The target was a DUF7674 family protein from Ruminococcus; the sequence shown may be one domain of it.

Target sequence: MNVLQLDKNDCAKMLAERLPDGKRLYSGHMEMYGEVLLHVLVGEMINIPLTELLKADKEHEMIRLYCEVIGEMWRNGDEDVVNAVEVSVLEYLTDNSEAWQCFGRHISHDFRCYINNVFIPANANYLNAEKLKGK

Starting binder sequence: SDERARRKFFSIFPDLQRQVEHLRAKGVPLSEPKNRRKIIFHLEKLFKILDNTPLGEEEPELYEALDRIQEETDQ

Folding the sequences together gives this model.
């Protein structure tokens, strides 16, 4: 059986189950908004905490957990979820070179290749993102 | 180019609008530090899209919409 692509609701539940403090953050989001606002949720659950970890370049097991979850979103997400990865995760990280390269060291090889060969070229006239070097 | 910018903008902006609508309906001020931080996070991105693509010149009313949200976060 093929795994169906994750829609935004499936994605939000996955984030709740797998990310640090995820259930509390998901519950607070749903209590406040009554619906999944994917870009808002991703900003709170991923971008804010992950950016702090990447800048410190510490808690590498935690960084890898975020990278695994983001990789899952990219690999298995529907068009809306994949768009959220690109617009609300990747583009924000490109603003800080140290954080961006740290992120690059902890993601899978195929995701890094996608970023370097597809994402960066597709956004070259909008972003000044450097290629990820990896390990 | 313009189509890509529009897709980026209009994937985020409805979520931000819905967020603001819910906060207003609950009487929660956008200026409360936790809410402000989350709103500014996306607002900065949306302004960047308008500033760096033709979308901002083609639809200047989007600036007004973002400005109103930003002003409310400063109250």
């Amino acid at each position: 059986m093929n795994v169906l692509q994750l829609d935004k609701n499936d994605c939000a539940k996955m984030l709740a189950e797998r990310l640090p403090d995820g259930k509390r953050l998901y519950s607070g989001h749903m209590e406040m908004y009554g619906e999944v606002l994917l870009h808002v949720l991703v900003g709170e659950m991923i971008n804010i905490p992950l950016t702090e970890l990447l800048k410190a370049d510490k808690e590498h097991e935690m960084i890898r957990l975020y990278c695994e979850v983001i990789g899952e979103m990219w690999r298995n997400g529907d068009e809306d979820v994949v768009n959220a990865v690109e617009v609300s995760v990747l583009e924000y990280l490109t603003d800080n070179s140290e954080a961006w390269q740290c992120f690059g060291r902890h993601i899978s090889h195929d995701f890094r290749c996608y970023i370097n060969n597809v994402f960066i070229p597709a956004n070259a006239n909008y972003l000044n993102a450097e290629k990820l070097k990896g390990k | 180019s313009d189509e890509r910018a529009r897709r980026k903008f209009f994937s985020i902006f409805p979520d931000l609008q819905r967020q603001v609508e819910h906060l207003r309906a609950k009487g929660v001020p956008l200026s409360e530090p936790k809410n402000r931080r989350k709103i500014i996070f996306h607002l900065e991105k949306l302004f960047k899209i308008l500033d760096n693509t033709p979308l901002g010149e083609e639809e200047p009313e989007l600036y007004e919409a973002l400005d109103r949200i930003q002003e409310e976060t400063d109250q």

The structures described here were computed, and every change in binding is a model's prediction, not an observation.

## Design 1: N52H

The first substitution was N to H at position 52, near the end of the binder's second helix. In the starting design, which served as the first baseline, N52 had no lasting contact with the target. The sequence containing N52H was predicted to bind the target with unchanged tightness, so the baseline stayed as it was. The new histidine lay against the target's Y126. One added contact between aromatic rings, at the edge of the interface, was perhaps too little to matter.

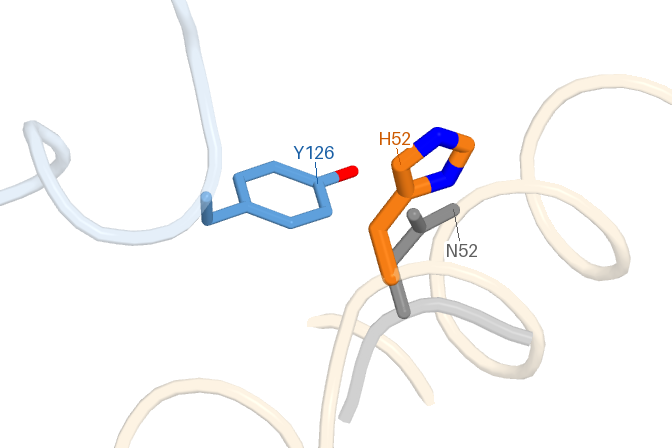
N52H at the edge of the interface, with the old side chain in gray, the new one in orange and the target's Y126 in blue. These views use one predicted model apiece and draw its polar contacts as dashes; the text follows the consensus of the predictions, so the two can differ.

## Design 2: T53A

This design carried T to A at position 53, in the loop just after helix 2. The threonine rested against the target's Y126. The T53A variant was predicted to bind as strongly as the baseline, which was kept. Alanine, being smaller, no longer held any steady contact with the target. The threonine's touch on Y126 therefore seems to have contributed little.

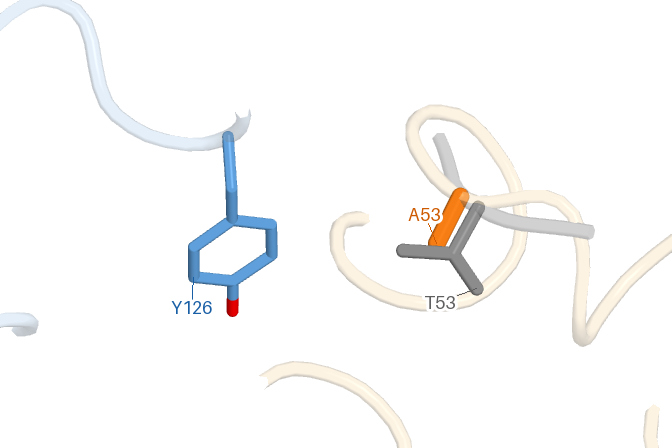
T53A in the loop after helix 2, shown with the target's Y126.

## Design 3: K8H

The substitution was K to H at position 8, in helix 1. The lysine formed a salt bridge with the target's E91, hydrogen-bonded to N123 and lay along V87 and Y126. Scoring K8H suggested unchanged predicted binding to the target, and the baseline was not replaced. The histidine still touched V87 and made hydrogen bonds to E91 and Y126. Keeping a polar link to the acidic E91 may have offset the loss of the lysine's other contacts.

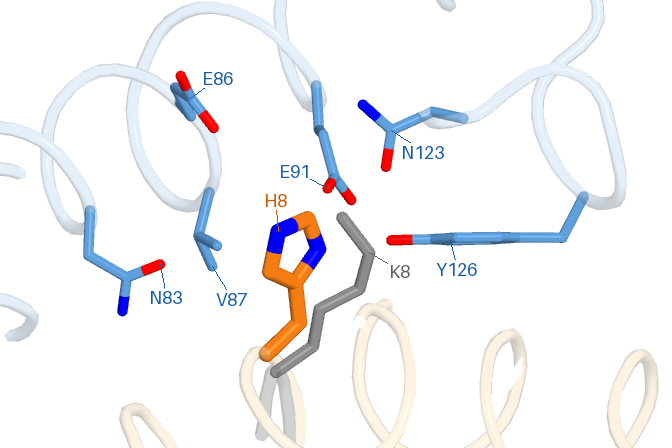
K8H in helix 1, facing the target's N83, E86, V87, E91, N123 and Y126.

## Design 4: K38L

Here K became L at position 38, in helix 2. The lysine's only partner was the target's E44, which it met through a salt bridge and close packing. Carrying K38L, the complex with the target was predicted to be more stable than the running best, and this design became the new baseline. The leucine gave up the charge pair but reached G43 and I48 as well as E44. A nonpolar side chain probably suits the neighborhood of I48 better than a charged one does.

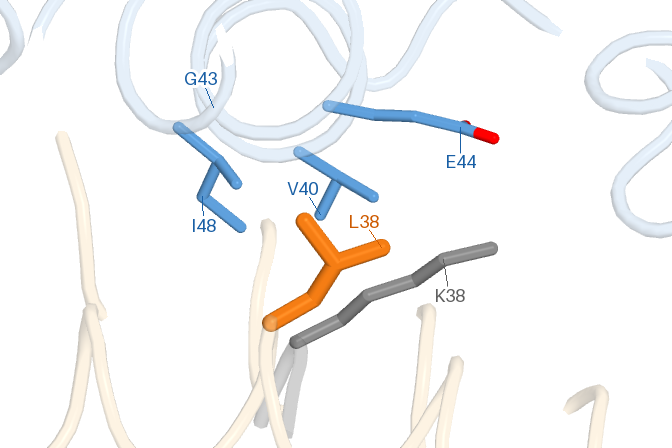
K38L in helix 2, with the target's V40, G43, E44 and I48.

## Design 5: D15W

Position 15, in the middle of helix 1, was changed from D to W. The aspartate hydrogen-bonded to the backbone of the target's L38 and H39 and lay against L37 and H39. The binder with D15W was predicted to be a much weaker hit than the running best, so the leucine-38 design remained the baseline. The tryptophan still covered L37 and H39 and also touched the target's own K8, but both backbone hydrogen bonds were gone. The large, mostly nonpolar ring probably could not replace what the small acid had supplied.

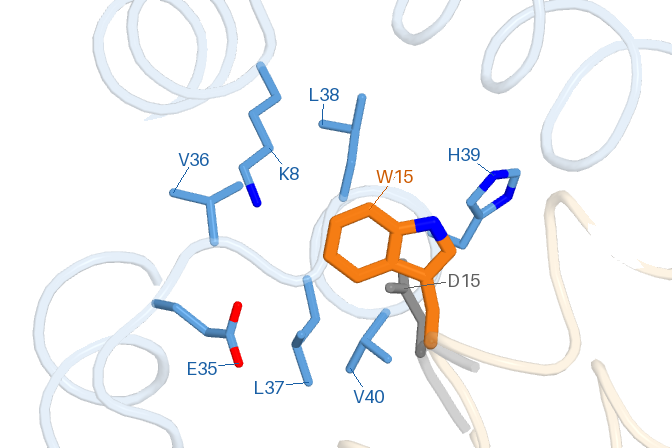
D15W in helix 1, with the target's K8, E35, V36, L37, L38, H39 and V40.

## Design 6: K8R

Position 8 was revisited with K to R. As before, the baseline lysine paired with the target's E91, hydrogen-bonded to N123 and lay along V87 and Y126. The K8R variant was set against the running best, and its predicted binding to the target was indistinguishable. The baseline stood. Arginine kept the salt bridge, the hydrogen bond and the contacts with V87 and Y126, and also packed against E91. Both residues are long and positively charged, which likely explains why one could stand in for the other.

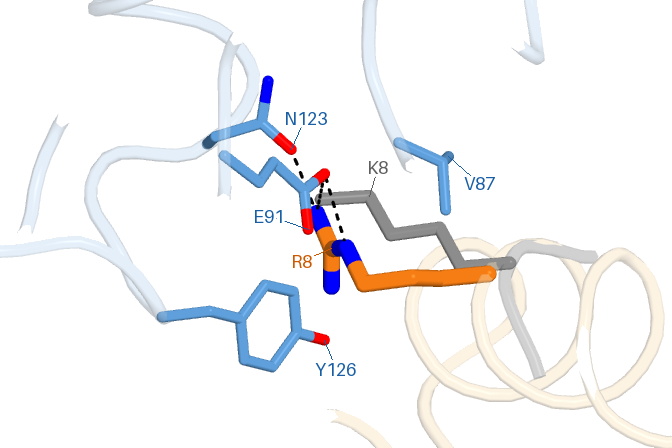
K8R in helix 1, with the target's V87, E91, N123 and Y126.

## Design 7: Q19I

The substitution was Q to I at position 19, in helix 1. The glutamine hydrogen-bonded to the target's Y33 and was packed against Y33 and V40. The sequence containing Q19I was predicted to bind the target far more loosely, and the baseline was retained. Isoleucine kept its place against Y33 and V40 but, having no polar group in its side chain, could not make the hydrogen bond. That loss may be part of the reason. Contacts elsewhere also shifted, including the loss of the binder's L23 from the target's M32.

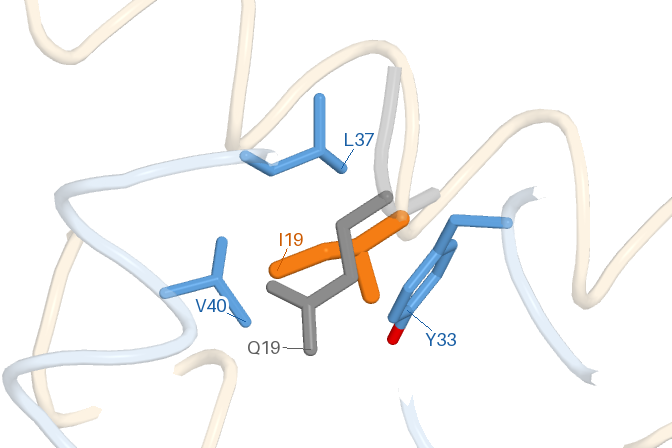
Q19I in helix 1, with the target's Y33, L37 and V40.

## Design 8: H22L

H was replaced by L at position 22, further along helix 1. The histidine hydrogen-bonded to the backbone of the target's Y33 and lay against the same residue. The H22L variant was predicted to bind as strongly as the baseline, which was left unchanged. Leucine kept the contact with Y33 without the hydrogen bond. Its nonpolar surface may have made up for the missing polar link.

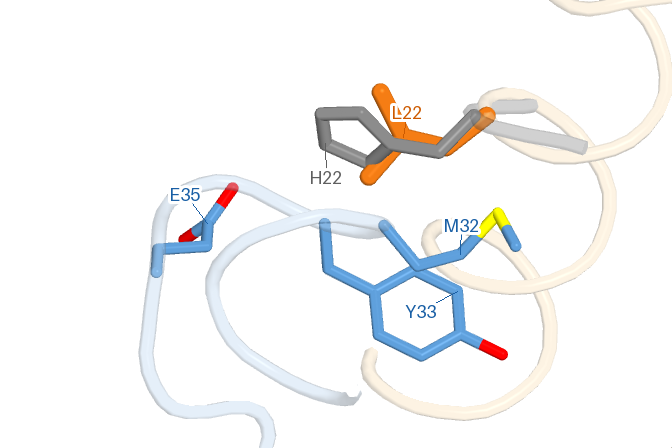
H22L in helix 1, with the target's M32, Y33 and E35.

## Design 9: H22E

The same histidine was next changed to E, in the baseline where it bonded to the backbone of the target's Y33 and packed against that residue. Scoring H22E suggested unchanged predicted binding to the target, and the baseline was carried on. The glutamate lay against M32 and Y33. Nearby, the binder's R18 and K26 gained hydrogen bonds to the backbone of Y33 and M32, while Q19 lost its own to Y33. These gains and losses may have balanced, and position 22 appeared tolerant of quite different side chains.

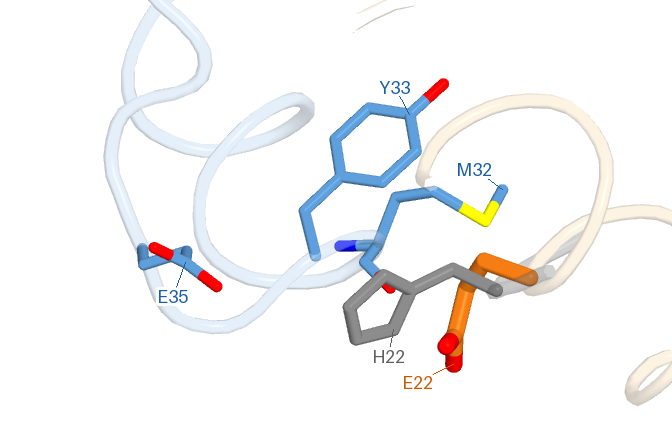
H22E in helix 1, with the target's M32, Y33 and E35.

## Design 10: I12P

I became P at position 12, in helix 1. The isoleucine was packed against the target's H39 and V87. Carrying I12P, the complex with the target was predicted to be as stable as the running best, and the baseline did not change. Proline touched the same two residues. Around it, the binder's K8 exchanged its salt bridge with E91 for one with E86 and lost its hydrogen bond to N123, while F9 came to rest on V87 and E91. Proline often disturbs helices, but no net cost was predicted here.

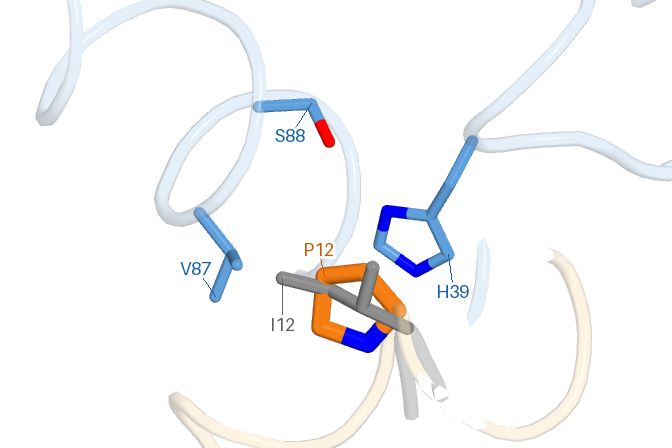
I12P in helix 1, with the target's H39, V87 and S88.

## Design 11: I12V

Position 12 was then changed from I to V, again starting from an isoleucine in contact with the target's H39 and V87. The binder with I12V was predicted to be a stronger hit than the running best, and it became the new baseline, now carrying L38 and V12. Valine, one carbon smaller, kept both contacts. Elsewhere, the binder's R4 and K8 gained salt bridges with E86, and the backbone of S1 bonded to that of A122. The slimmer side chain may have let helix 1 settle more favorably, though the contacts at position 12 do not show this themselves.

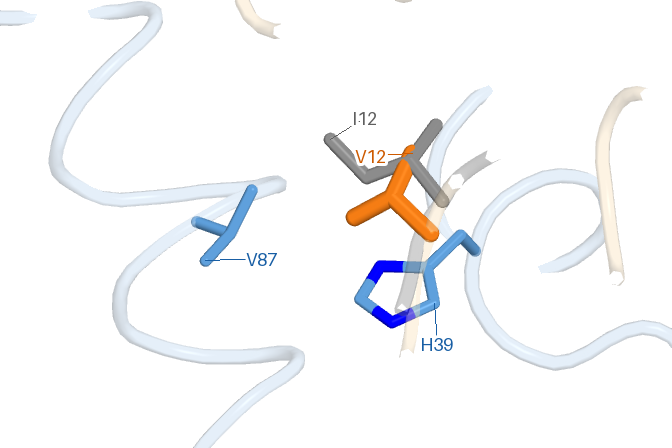
I12V in helix 1, with the target's H39 and V87.

## Design 12: K8Q

This design had K to Q at position 8. In the new baseline the lysine formed salt bridges with both E86 and E91 of the target, hydrogen-bonded to N123 and lay against V87. The K8Q variant was set against the running best, and its predicted binding to the target was inferior. The baseline was kept. Glutamine held on to V87 and N123 and added a hydrogen bond to Y126, but it had no contact with either glutamate. The loss of positive charge beside two acids is the likely reason.

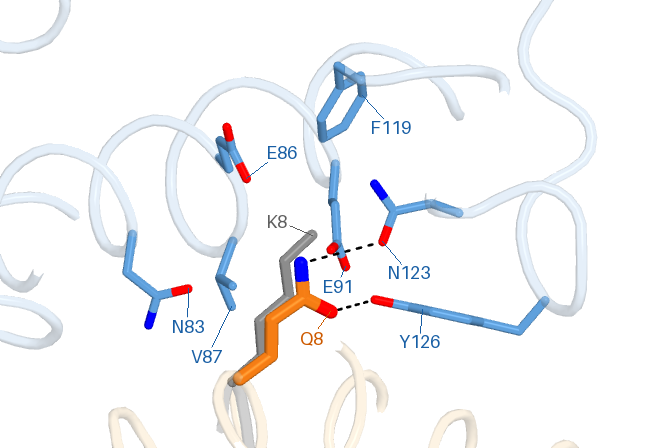
K8Q in helix 1, with the target's N83, E86, V87, E91, F119, N123 and Y126.

## Design 13: R18Q

R was changed to Q at position 18, in helix 1. The arginine formed a salt bridge with the target's E35 and was packed against L37. The sequence containing R18Q was predicted to bind the target with unchanged tightness, so the baseline remained in place. Glutamine stayed against L37 but, being uncharged, lost the salt bridge. That charge pair seems to have added little to the predicted binding.

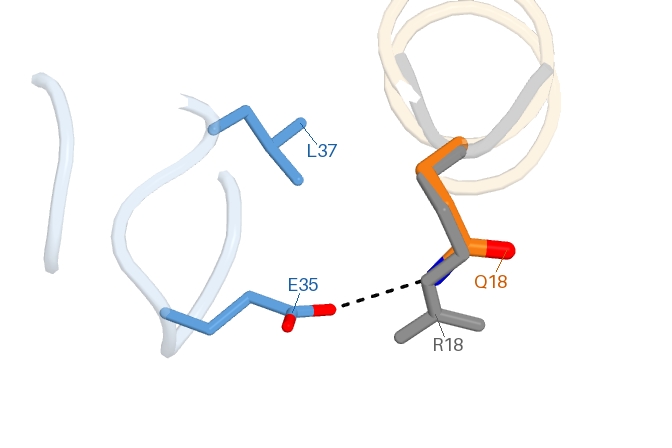
R18Q in helix 1, with the target's E35 and L37.

## Design 14: K26I

The substitution was K to I at position 26, towards the end of helix 1, where the lysine lay along the target's M32. The K26I variant was predicted to bind less strongly than the baseline, which was retained. The isoleucine made only slight contact with M32. Its shorter side chain probably covered the methionine less well, even though it is more nonpolar.

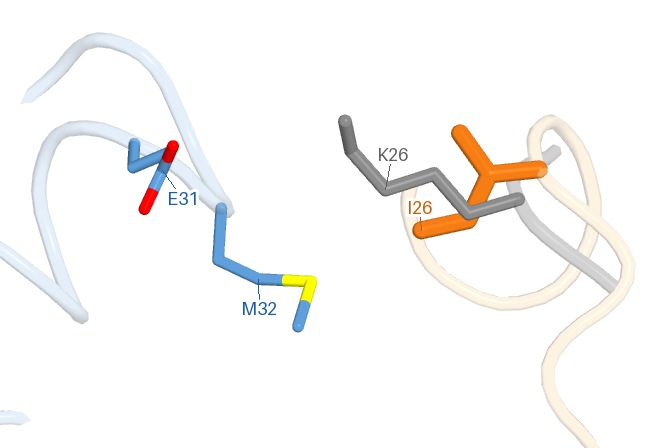
K26I in helix 1, with the target's E31 and M32.

## Design 15: K45T

K became T at position 45, in helix 2. The lysine was packed against the target's E91 and hydrogen-bonded to its backbone. Scoring K45T suggested better predicted binding to the target, and the design became the new baseline, with V12, L38 and T45. The threonine itself made only glancing contact with V87 and E91, so the local contacts do not explain the gain. Elsewhere, the binder's H22 bonded to E35, R37 bonded to Y92, and V28 came to lie against M32.

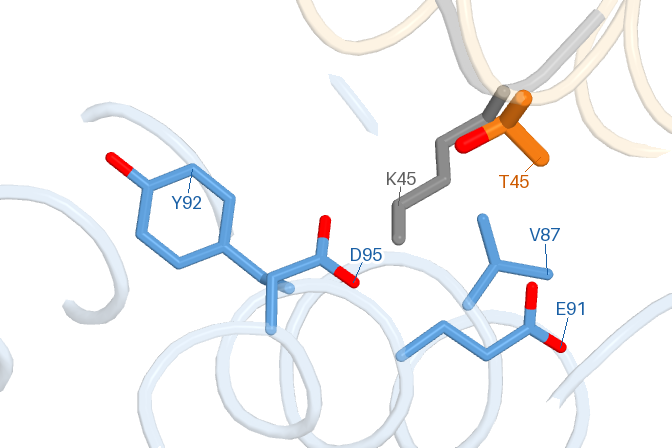
K45T in helix 2, with the target's V87, E91, Y92 and D95.

## Design 16: K8Q

K to Q at position 8 was tested again, now in the threonine-45 baseline. The lysine still bridged E86 and E91, bonded to N123 and lay against E86 and V87. Carrying K8Q, the complex with the target was predicted to be less stable than the running best, which was kept. Glutamine again reached V87, N123 and Y126 but neither glutamate. The repeated result supports a role for positive charge here.

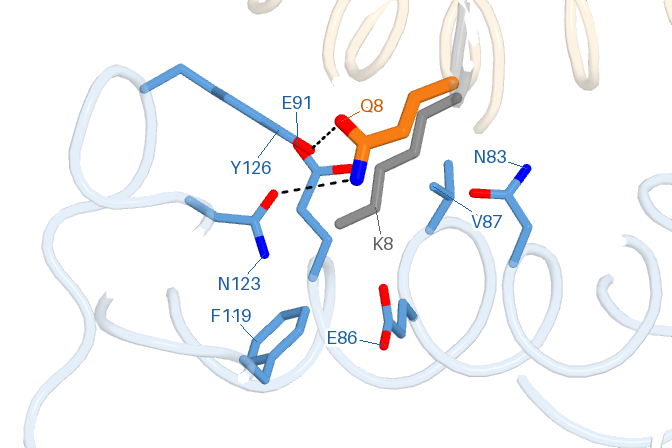
K8Q in the threonine-45 background, with the target's N83, E86, V87, E91, F119, N123 and Y126.

## Design 17: K48S

The substitution was K to S at position 48, in helix 2, where the lysine lay against the target's Y126. The binder with K48S was predicted to be a comparable hit to the running best, and the baseline stayed the same. Serine, though much shorter, hydrogen-bonded to the backbone of Y126. This polar link may have compensated for the lost packing.

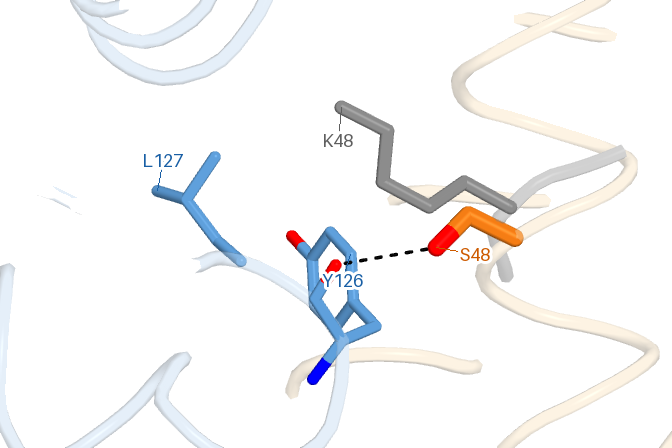
K48S in helix 2, with the target's Y126 and L127.

## Design 18: L38A

L was changed to A at position 38, in helix 2, where the leucine lay against the target's G43, E44 and I48. The L38A variant was set against the running best, and its predicted binding to the target was inferior. The baseline was not replaced. Alanine was too small to keep any steady contact with the three residues. This fits the earlier inference that nonpolar bulk is useful at this position.

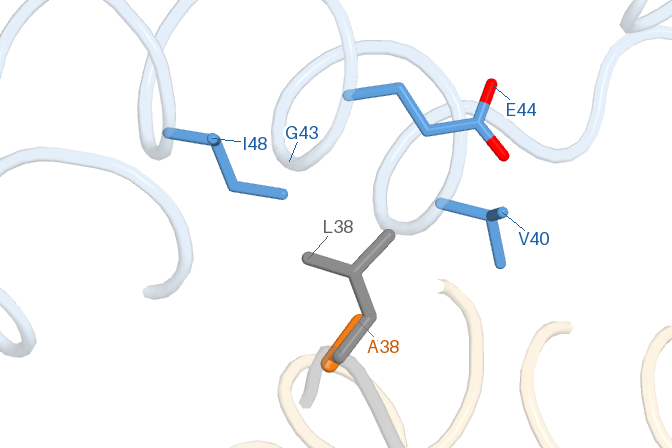
L38A in helix 2, with the target's V40, G43, E44 and I48.

## Final design

The overall best was the K45T design, which combined V12, L38 and T45. It was predicted to bind far better than the starting sequence.

Final binder sequence: SDERARRKFFSVFPDLQRQVEHLRAKGVPLSEPKNRRLIIFHLETLFKILDNTPLGEEEPELYEALDRIQEETDQ

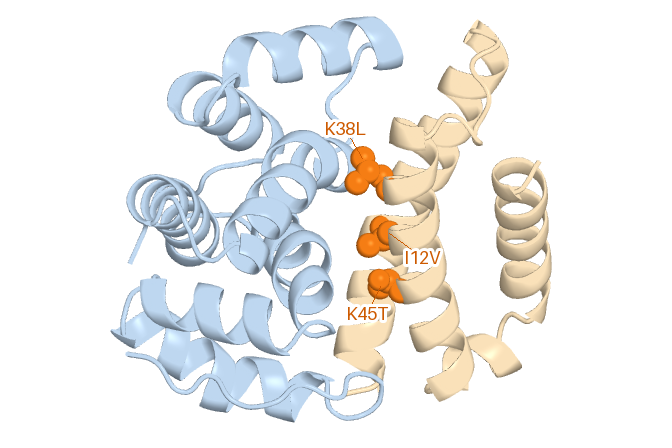
The whole final complex, with the target in pale blue, the binder in pale orange and the side chains that differ from the start as orange spheres.

## What this target wants from a binder

The predictions favor a first helix that meets the target with specific polar groups. Position 8 should carry a side chain able to engage the acidic E91, and E86 where it is in reach: lysine and arginine were predicted to serve equally, histidine was tolerated, and neutral glutamine came out worse in both tests. Aspartate at 15, bonded to the backbone of L38 and H39, and glutamine at 19, against Y33 and V40, are best kept. A bulky aromatic at 15 or a purely nonpolar residue at 19 carried the heaviest predicted penalties. The lost bond to Y33 may not be the whole story at 19, since H22E also lost it without a predicted net cost.

Between H39 and V87, position 12 favors a small branched nonpolar residue, with valine predicted ahead of isoleucine. Position 26 favors a long side chain that can lie along M32. In helix 2, position 38 wants nonpolar bulk for G43, E44 and I48; leucine surpassed both lysine and alanine in the predictions. Threonine is favored over lysine at 45, for reasons the contacts leave open.

Positions 18, 22, 48, 52 and 53 accepted the changes tried, so they offer room for other design needs. Not every visible contact appears to earn its place: the salt bridges from position 18 to E35 and from position 38 to E44 could be lost without predicted harm, whereas losing those at position 8 to glutamine was predicted to be costly. Other contacts, such as those of F41 with V87, S88, E91 and Y92, look substantial but were never tested by substitution.